The starting design is a 78-residue helical minibinder that rests mainly on its third and fourth helices against a putative gamma-glutamylcyclotransferase from Periconia. All structures and changes in binding described here come from computation, and none has been confirmed by measurement.

Target sequence: MGAQPHTAFFYGTLMSPTVLALALQAPKSKDLNPTPAVLPAYTRRRVQNAAYPAIIPSTSSHSVQGMLISGLSDADIKALDRFEGDEYQRVEVKVRVVSSLSSASSQSAEGEGEEVEAETYIWIAGEDHLEDEEWDFERFVKEEMGGFLAGEGL

Starting design: MNIVELILALLRQLAAGEVDEELREALQEAYESGELTLKDVREAFRSYREDGGVSPEEFNRAAAAFLELLEEILEASQ

Predicted structure:
């Protein structure tokens, strides 16, 4: 009986396979099969002067689209904690598995998919450091990931 | 050549629009062996950005191209 693997919900920069591989320092992870999922009752915002997002609790009318990754070891979680730093807190949440993260998945009333317990990183560094602007993953990958990796906004 | 120097060489080549296959293979080998770390990438990107002859636009293009190259390597490793 080994340690129980962790399941995490990623909604930001770690949705990039490249960023995730670098953060884990385990580029040949055997079981990193991302599964689309939705986290209800949270909202995702851009962090002020940064290329990365944050989530905070919100009403049931809001939800956050992201990816589940299972099979994470304790060492993986320690690496992710180090990557996220002290602006975030790792917490337990329940997410709903979905078939895709299409545009229709912005509503909290997404389908009857499986509910999964996971860990995620919520913002604890103050809401006054968050923008009202939605964070766009495609924009991050195309325009901001280089600066992010160089250490901007960390 | 250490990993930081390898990444810097690749960033400079990508800015010029071409990549030596030898350097690409070296990057792939570093990734597959677990030698490619976020710390190394961060140090190389920071060093490249701080080069006085690199504009923000040039940096962003080279960084994006490097990340596309790394993504191709990730796909090939599966």
């Amino acid at each position: 009986m080994g340690a129980q693997p962790h399941t995490a919900f990623f909604y930001g920069t770690l949705m990039s396979p490249t960023v995730l591989a670098l953060a884990l320092q385990a580029p040949k992870s055997k079981d990193l099969n991302p599964t689309p999922a939705v986290l209800p009752a949270y909202t995702r915002r851009r962090v002020q002067n940064a290329a990365y997002p944050a989530i905070i609790p919100s009403t049931s009318s809001h939800s956050v689209q992201g990816m589940l990754i299972s099979g994470l070891s304790d060492a993986d979680i320690k690496a992710l904690d180090r990557f996220e730093g002290d602006e975030y807190q790792r917490v337990e949440v329940k997410v709903r598995v979905v078939s895709s993260l299409s545009s229709a998945s912005s509503q909290s009333a997404e389908g009857e998919g499986e509910e999964v317990e996971a860990e995620t990183y919520i913002w604890i560094a103050g809401e006054d450091h968050l923008e009202d602007e939605e964070w766009d993953f495609e924009r991050f990958v195309k325009e901001e990931m280089g600066g992010f990796l160089a250490g901007e906004g960390l | 050549m250490n990993i930081v120097e390898l990444i810097l060489a690749l960033l400079r080549q990508l800015a010029a629009g071409e990549v030596d296959e030898e350097l690409r293979e070296a990057l792939q080998e570093a990734y597959e062996s677990g030698e490619l770390t976020l710390k190394d990438v961060r140090e190389a990107f920071r060093s490249y950005r701080e080069d006085g002859g690199v504009s923000p636009e040039e940096f962003n293009r080279a960084a994006a191209a490097f990340l596309e190259l790394l993504e191709e390597i990730l796909e090939a490793s599966q």

In helix 3, the binder's Leu38, Val41, Arg42 and Phe45 span a largely nonpolar surface from the target's Leu22 and Phe83 to its Leu149 and Ala150, while Arg49 forms a salt bridge with target Glu152. Helix 4 lays Phe59, Leu67, Leu70 and Leu74 along the target helices that carry Gly146 and Thr18. From helix 2, Tyr31 and Glu32 reach the target's loop at Pro27 and Lys28. Each variant is compared with the parent sequence, meaning the best design up to that point.

A variant with serine in place of Thr37 and valine in place of Leu38 is predicted to bind about as well as the parent. Thr37, in a binder loop, only grazes target Leu22, whereas serine settles against target Gln25. The shorter valine still reaches the target's Leu22 and Phe83, preserving the nonpolar contact. Neither substitution is kept.

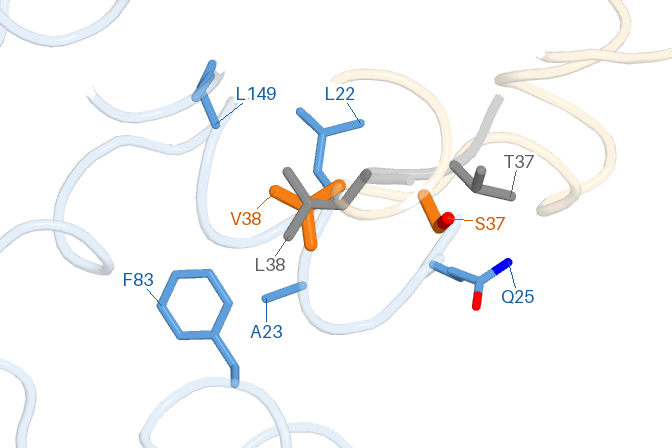
Ser37 and Val38 near the target's Leu22, Gln25 and Phe83, with old side chains gray, new ones orange and target residues blue. These views use one predicted model apiece and draw its polar contacts as dashes; the discussion ignores those that don't recur across predictions.

Arginine in place of Glu29, in helix 2, is predicted to be harmless. Neither side chain holds a steady contact with the target, which may be why reversing the charge matters so little, although binder Val41 loses touch with target Leu149.

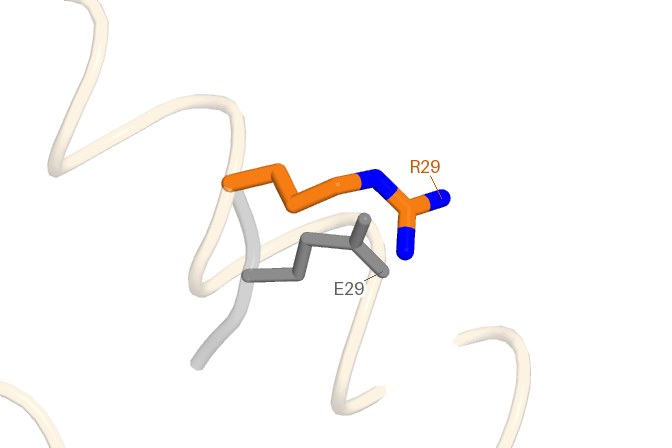
Arginine in place of Glu29, with no target residue close enough to draw.

Aspartate in place of Phe45 is predicted to be damaging. The parent's ring covers the target's Gly146, Leu149 and Ala150, and the variant cannot be placed on the target with confidence. Glycine and alanine leave a flat surface that suits an aromatic ring, while a carboxylate would probably shed water there without finding a partner.

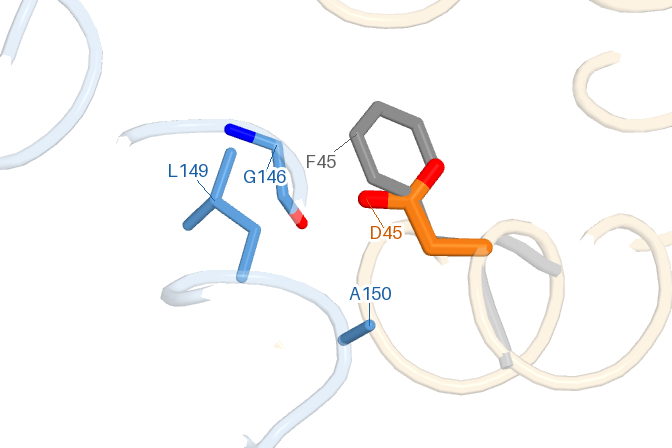
Aspartate in place of Phe45, overlaid on the parent's pose beside target Gly146, Leu149 and Ala150.

Asparagine in place of Arg46, in helix 3, is predicted to be tolerated. Arginine merely brushes the target's Ala150 and Gly151; asparagine rests on Ala150 and hydrogen-bonds to its backbone. The new bond may do little more than replace one with water.

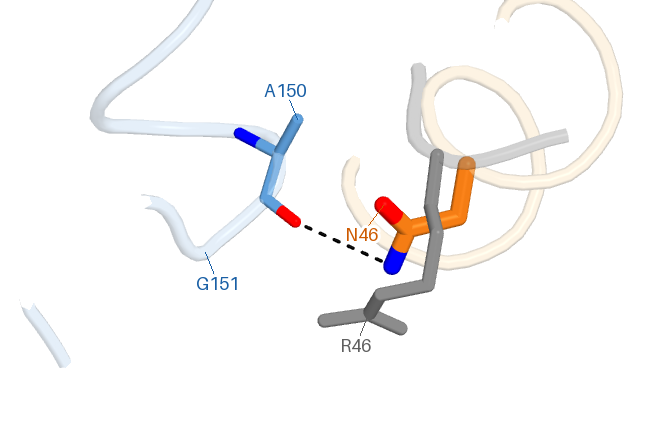
Asparagine in place of Arg46, near target Ala150 and Gly151.

With valine in place of Glu32, predicted binding is essentially unchanged. Both residues lie against target Lys28, suggesting that the glutamate's charge contributes little. Elsewhere, binder Thr37 meets target Gln25 and binder Val41 leaves target Leu149.

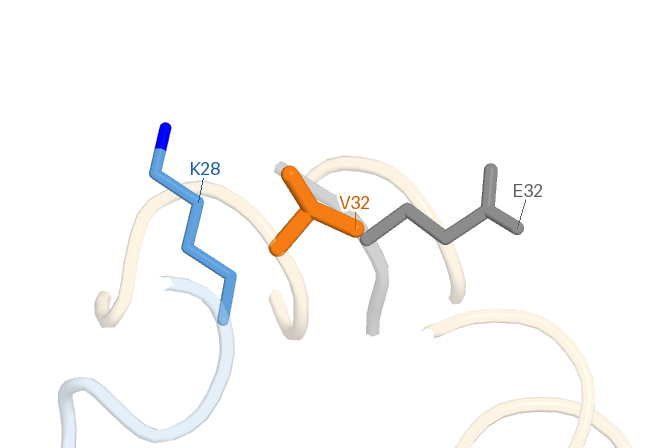
Valine in place of Glu32, beside target Lys28.

Threonine in place of Leu70 is predicted to be harmless. Leucine touches the target's Thr18 and Leu22, while threonine keeps only Thr18 but adds a hydrogen bond to it. Binder Glu71 also gains target Pro17, and binder Leu67 loses target Leu149, so gains and losses plausibly cancel.

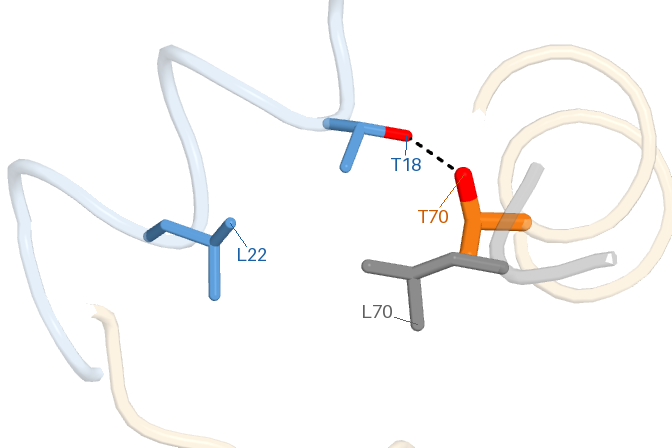
Threonine in place of Leu70, with target Thr18 and Leu22.

Alanine in place of Glu32 is predicted to be tolerated. The contact with target Lys28 dwindles to a light touch on it and Pro27. Like valine, alanine suggests that little depends on this side chain.

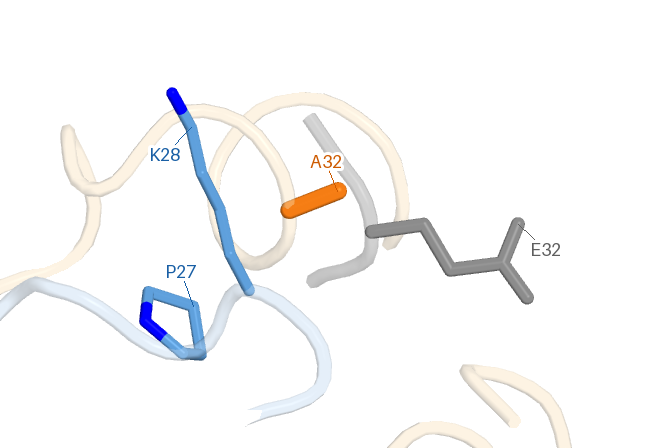
Alanine in place of Glu32, near target Pro27 and Lys28.

The variant with methionine in place of Val41 is predicted to bind worse. Valine sits between the target's Leu22 and Leu149, and methionine yields no reliable arrangement of the complex. Both are nonpolar, so the likelier difficulty is fitting a longer chain into this space.

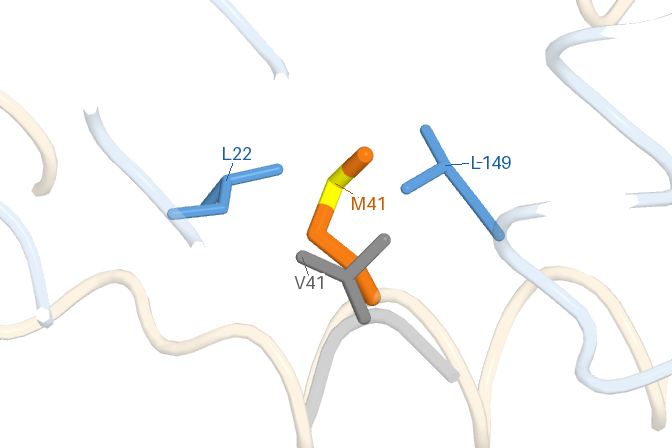
Methionine in place of Val41, with target Leu22 and Leu149.

Methionine in place of Leu74, toward the end of helix 4, is predicted to be harmless. It retains leucine's contacts with target Pro17 and Ala21 and extends to Thr18, but the extra reach brings no evident benefit.

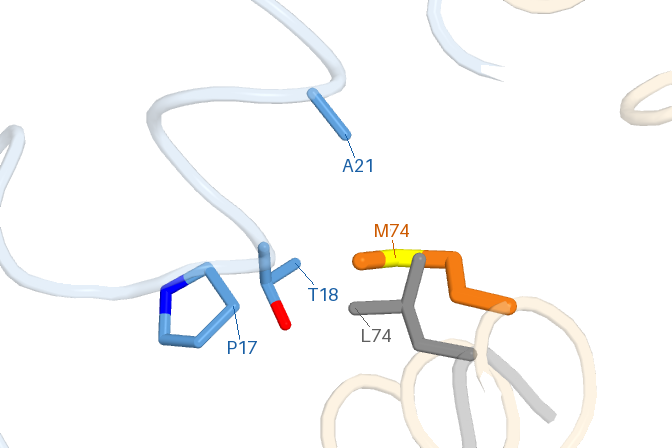
Methionine in place of Leu74, against target Pro17, Thr18 and Ala21.

Tryptophan in place of Val41 is predicted to be harmful. Valine's fit against target Leu22 and Leu149 gives way to an uncertain binding position. Together with methionine, this points to a tight site where added bulk may hold the helix off the target.

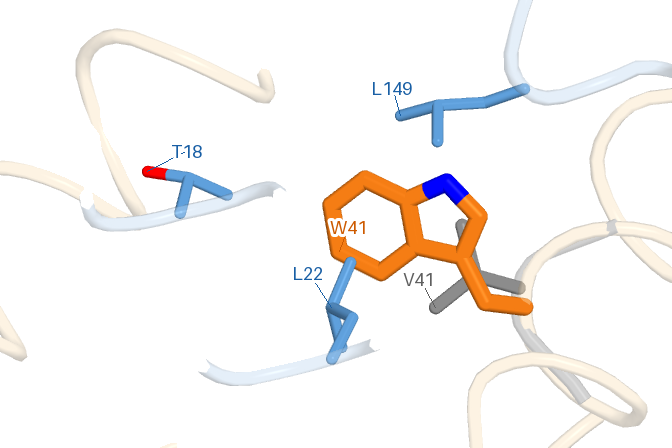
Tryptophan in place of Val41, overlaid on the parent's pose near target Thr18, Leu22 and Leu149.

Methionine in place of Arg46 leaves predicted binding about the same. It only skims target Ala150, much as arginine does, while binder Ser77 picks up target Lys28. Position 46 seems peripheral, accepting charged, polar and nonpolar residues alike.

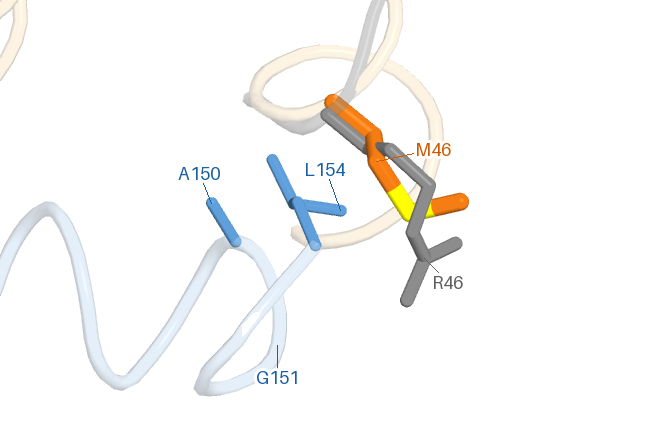
Methionine in place of Arg46, near target Ala150, Gly151 and Leu154.

Together, leucine in place of Val41 and serine in place of Phe45 are predicted to be damaging. The parent residues cover the target from Leu22 to Ala150, and the variant has no dependable placement. Crowding at 41 or loss of the ring at 45 could be responsible; the pair does not separate them.

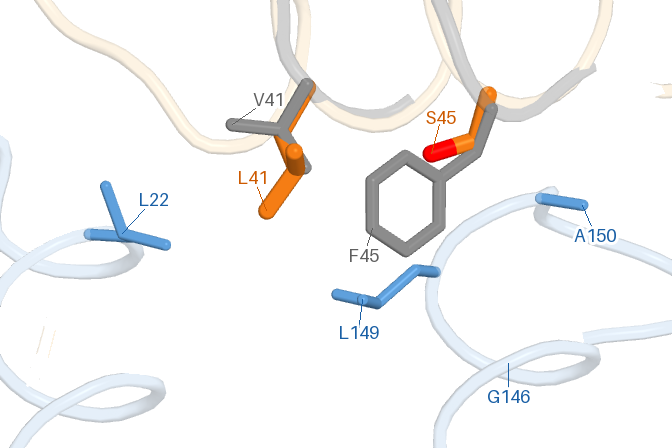
Leu41 and Ser45, with target Leu22, Gly146, Leu149 and Ala150.

Phenylalanine in place of Leu70 is predicted to be advantageous. It touches the same target residues, Thr18 and Leu22, so new partners do not explain the gain. The broader ring may cover them more fully than leucine or threonine can. This variant becomes the parent sequence.

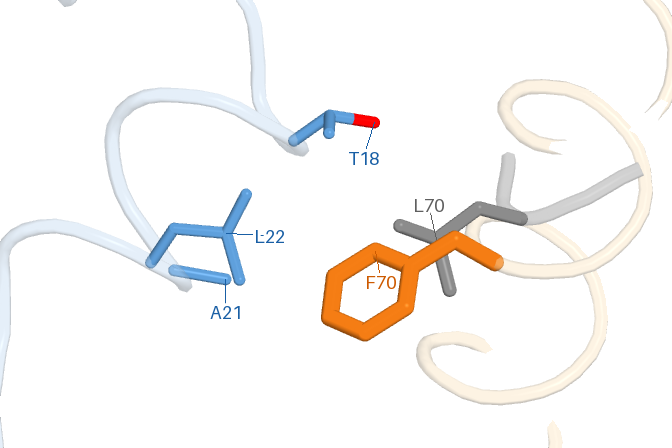
Phenylalanine in place of Leu70, against target Thr18, Ala21 and Leu22.

Tryptophan in place of Tyr31 is predicted to be helpful. Tyrosine rests on target Pro27 alone, whereas the larger indole also reaches Ala21, Leu22 and Ala26, probably burying more nonpolar surface where the target's helix meets its loop. Binder Leu38 gains a backbone hydrogen bond to target Gln25, and binder Leu36 loses target Leu22. Trp31 joins Phe70 in the parent sequence.

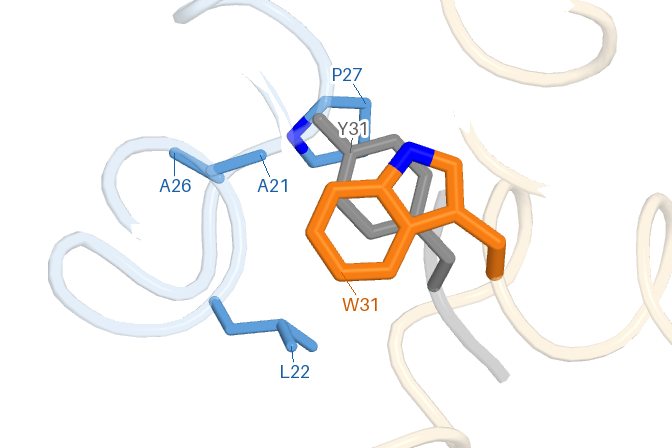
Tryptophan in place of Tyr31, among target Ala21, Leu22, Ala26 and Pro27.

A variant with valine in place of Ala63 and serine in place of Leu67 is predicted to bind far better. Along helix 4, alanine hardly reaches target Gly146, but valine lies against both it and Met145. Leu67, which in this parent touches target Thr18, Val141 and Met145, gives way to a serine hydrogen-bonded to Thr18, with the backbone also taking part. Valine may take over the nonpolar role while serine supplies a polar partner, though neither is tested alone.

The surrounding contacts shift too. Binder Arg42 hydrogen-bonds to the backbone of target Leu149 and meets Gly151, and binder Phe70 reaches target Ala21. The binder's Leu38, Val41 and Leu74 lose their links to the target's Gln25, Leu149 and Pro17, respectively. Both substitutions are carried forward.

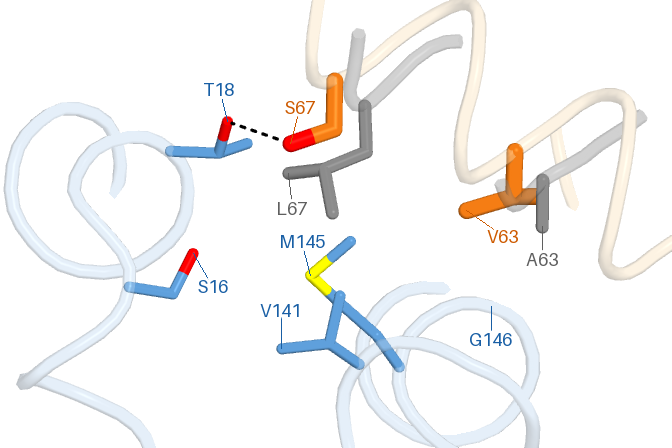
Val63 and Ser67, with target Thr18, Val141, Met145 and Gly146.

Isoleucine in place of Leu74 is predicted to be tolerated. Either isomer rests on target Ala21, and this contact appears indifferent to where the side chain branches.

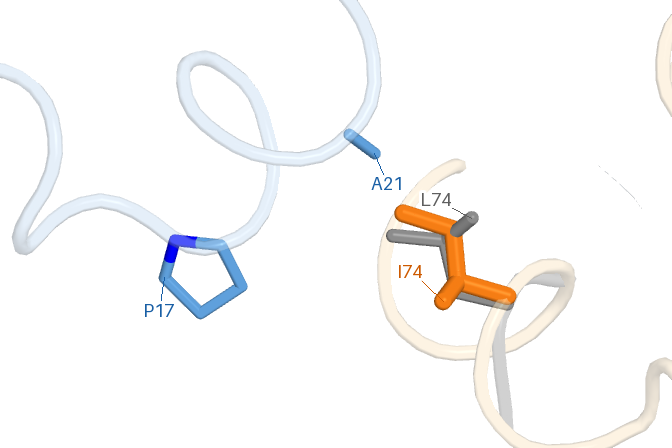
Isoleucine in place of Leu74, near target Pro17 and Ala21.

Glutamine in place of Ala16 is predicted to be harmless. This helix 1 position makes no lasting contact with the target in either form.

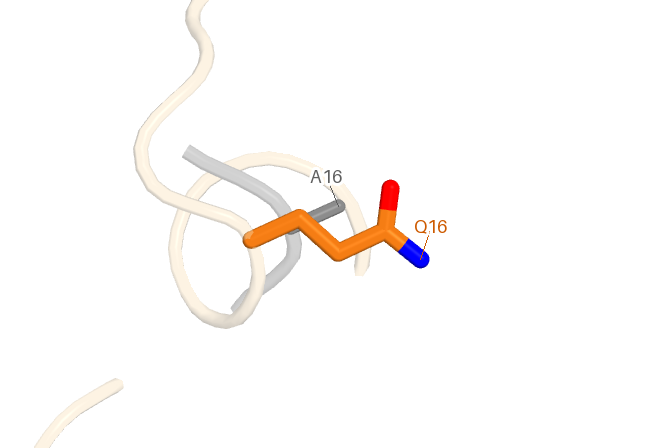
Glutamine in place of Ala16, with no target residue within drawing range.

Arginine in place of Val19 makes no appreciable difference to predicted binding. Both residues, in a binder loop, stay clear of the target, leaving the added charge without a partner there.

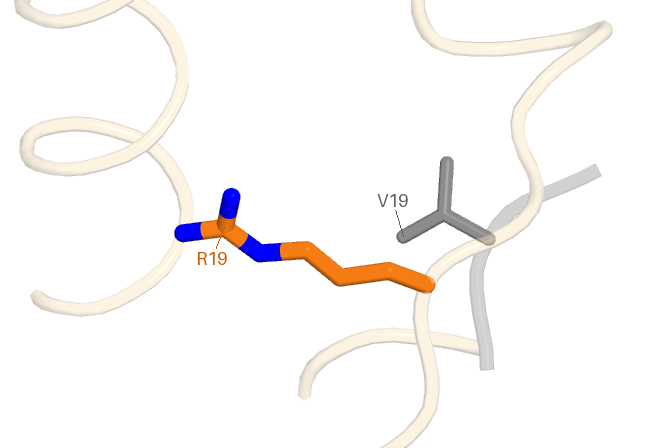
Arginine in place of Val19, with no target residue near enough to show.

Phenylalanine in place of Arg49 is predicted to be tolerated. The salt bridge to target Glu152 disappears and the ring lies on target Leu154 instead, perhaps an even trade. Binder Ser67 and Leu74 gain contact with target Thr18 and Pro17, respectively, while binder Arg42 loses target Gly151. The parent sequence stands.

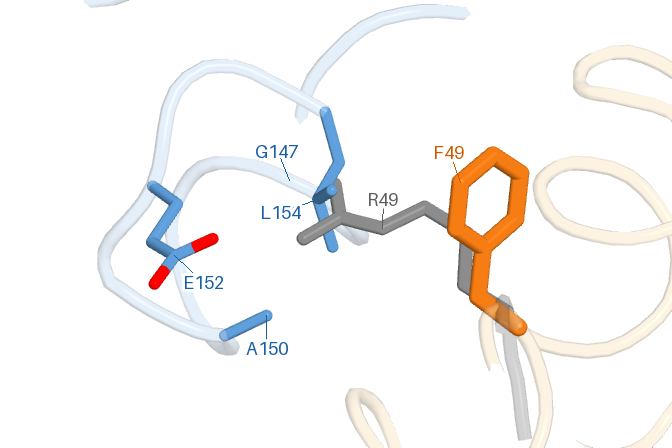
Phenylalanine in place of Arg49, near target Ala150, Glu152 and Leu154.

The best design overall carries Trp31, Val63, Ser67 and Phe70. It is predicted to bind far better than the starting design, and its interface is modelled with confidence.

Final design: MNIVELILALLRQLAAGEVDEELREALQEAWESGELTLKDVREAFRSYREDGGVSPEEFNRAVAAFSELFEEILEASQ

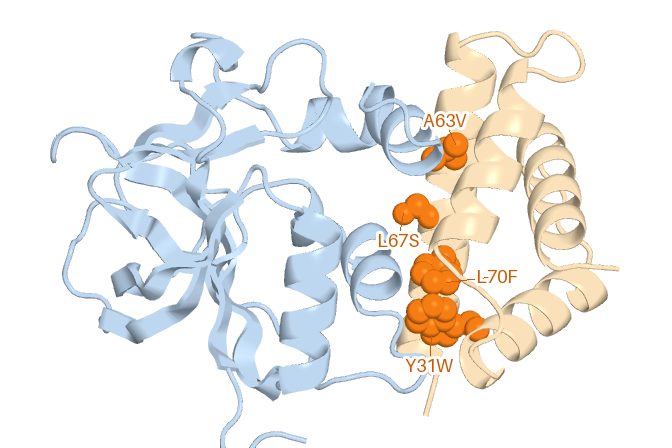
The whole final complex, with the target pale blue, the binder pale orange and side chains that differ from the start as orange spheres.

The predictions favor a binder that covers the nonpolar surface around the target's Leu22 and Leu149 with side chains of well-matched size. On the binder, that means an aliphatic residue at 38, a compact valine at 41 and phenylalanine at 45 over the target's Gly146 to Ala150 patch. Larger aromatics are favored at 70, over target Thr18 and Leu22, and at 31, where tryptophan in the final model also hydrogen-bonds to the backbone of target Pro27. Val63 and Ser67 are best kept as a pair, offering nonpolar contact to target Met145 and hydrogen bonding to target Thr18.

Binder Arg42, Asn60 and Glu71 add modelled hydrogen bonds, though none of these positions is varied. Positions 16, 19, 29, 32, 46, 49 and 74 accept the alternatives tried without predicted gain, so one more peripheral contact is not enough in itself. What the predictions argue against is added bulk at 41 and replacing the ring at 45 with a small, charged side chain.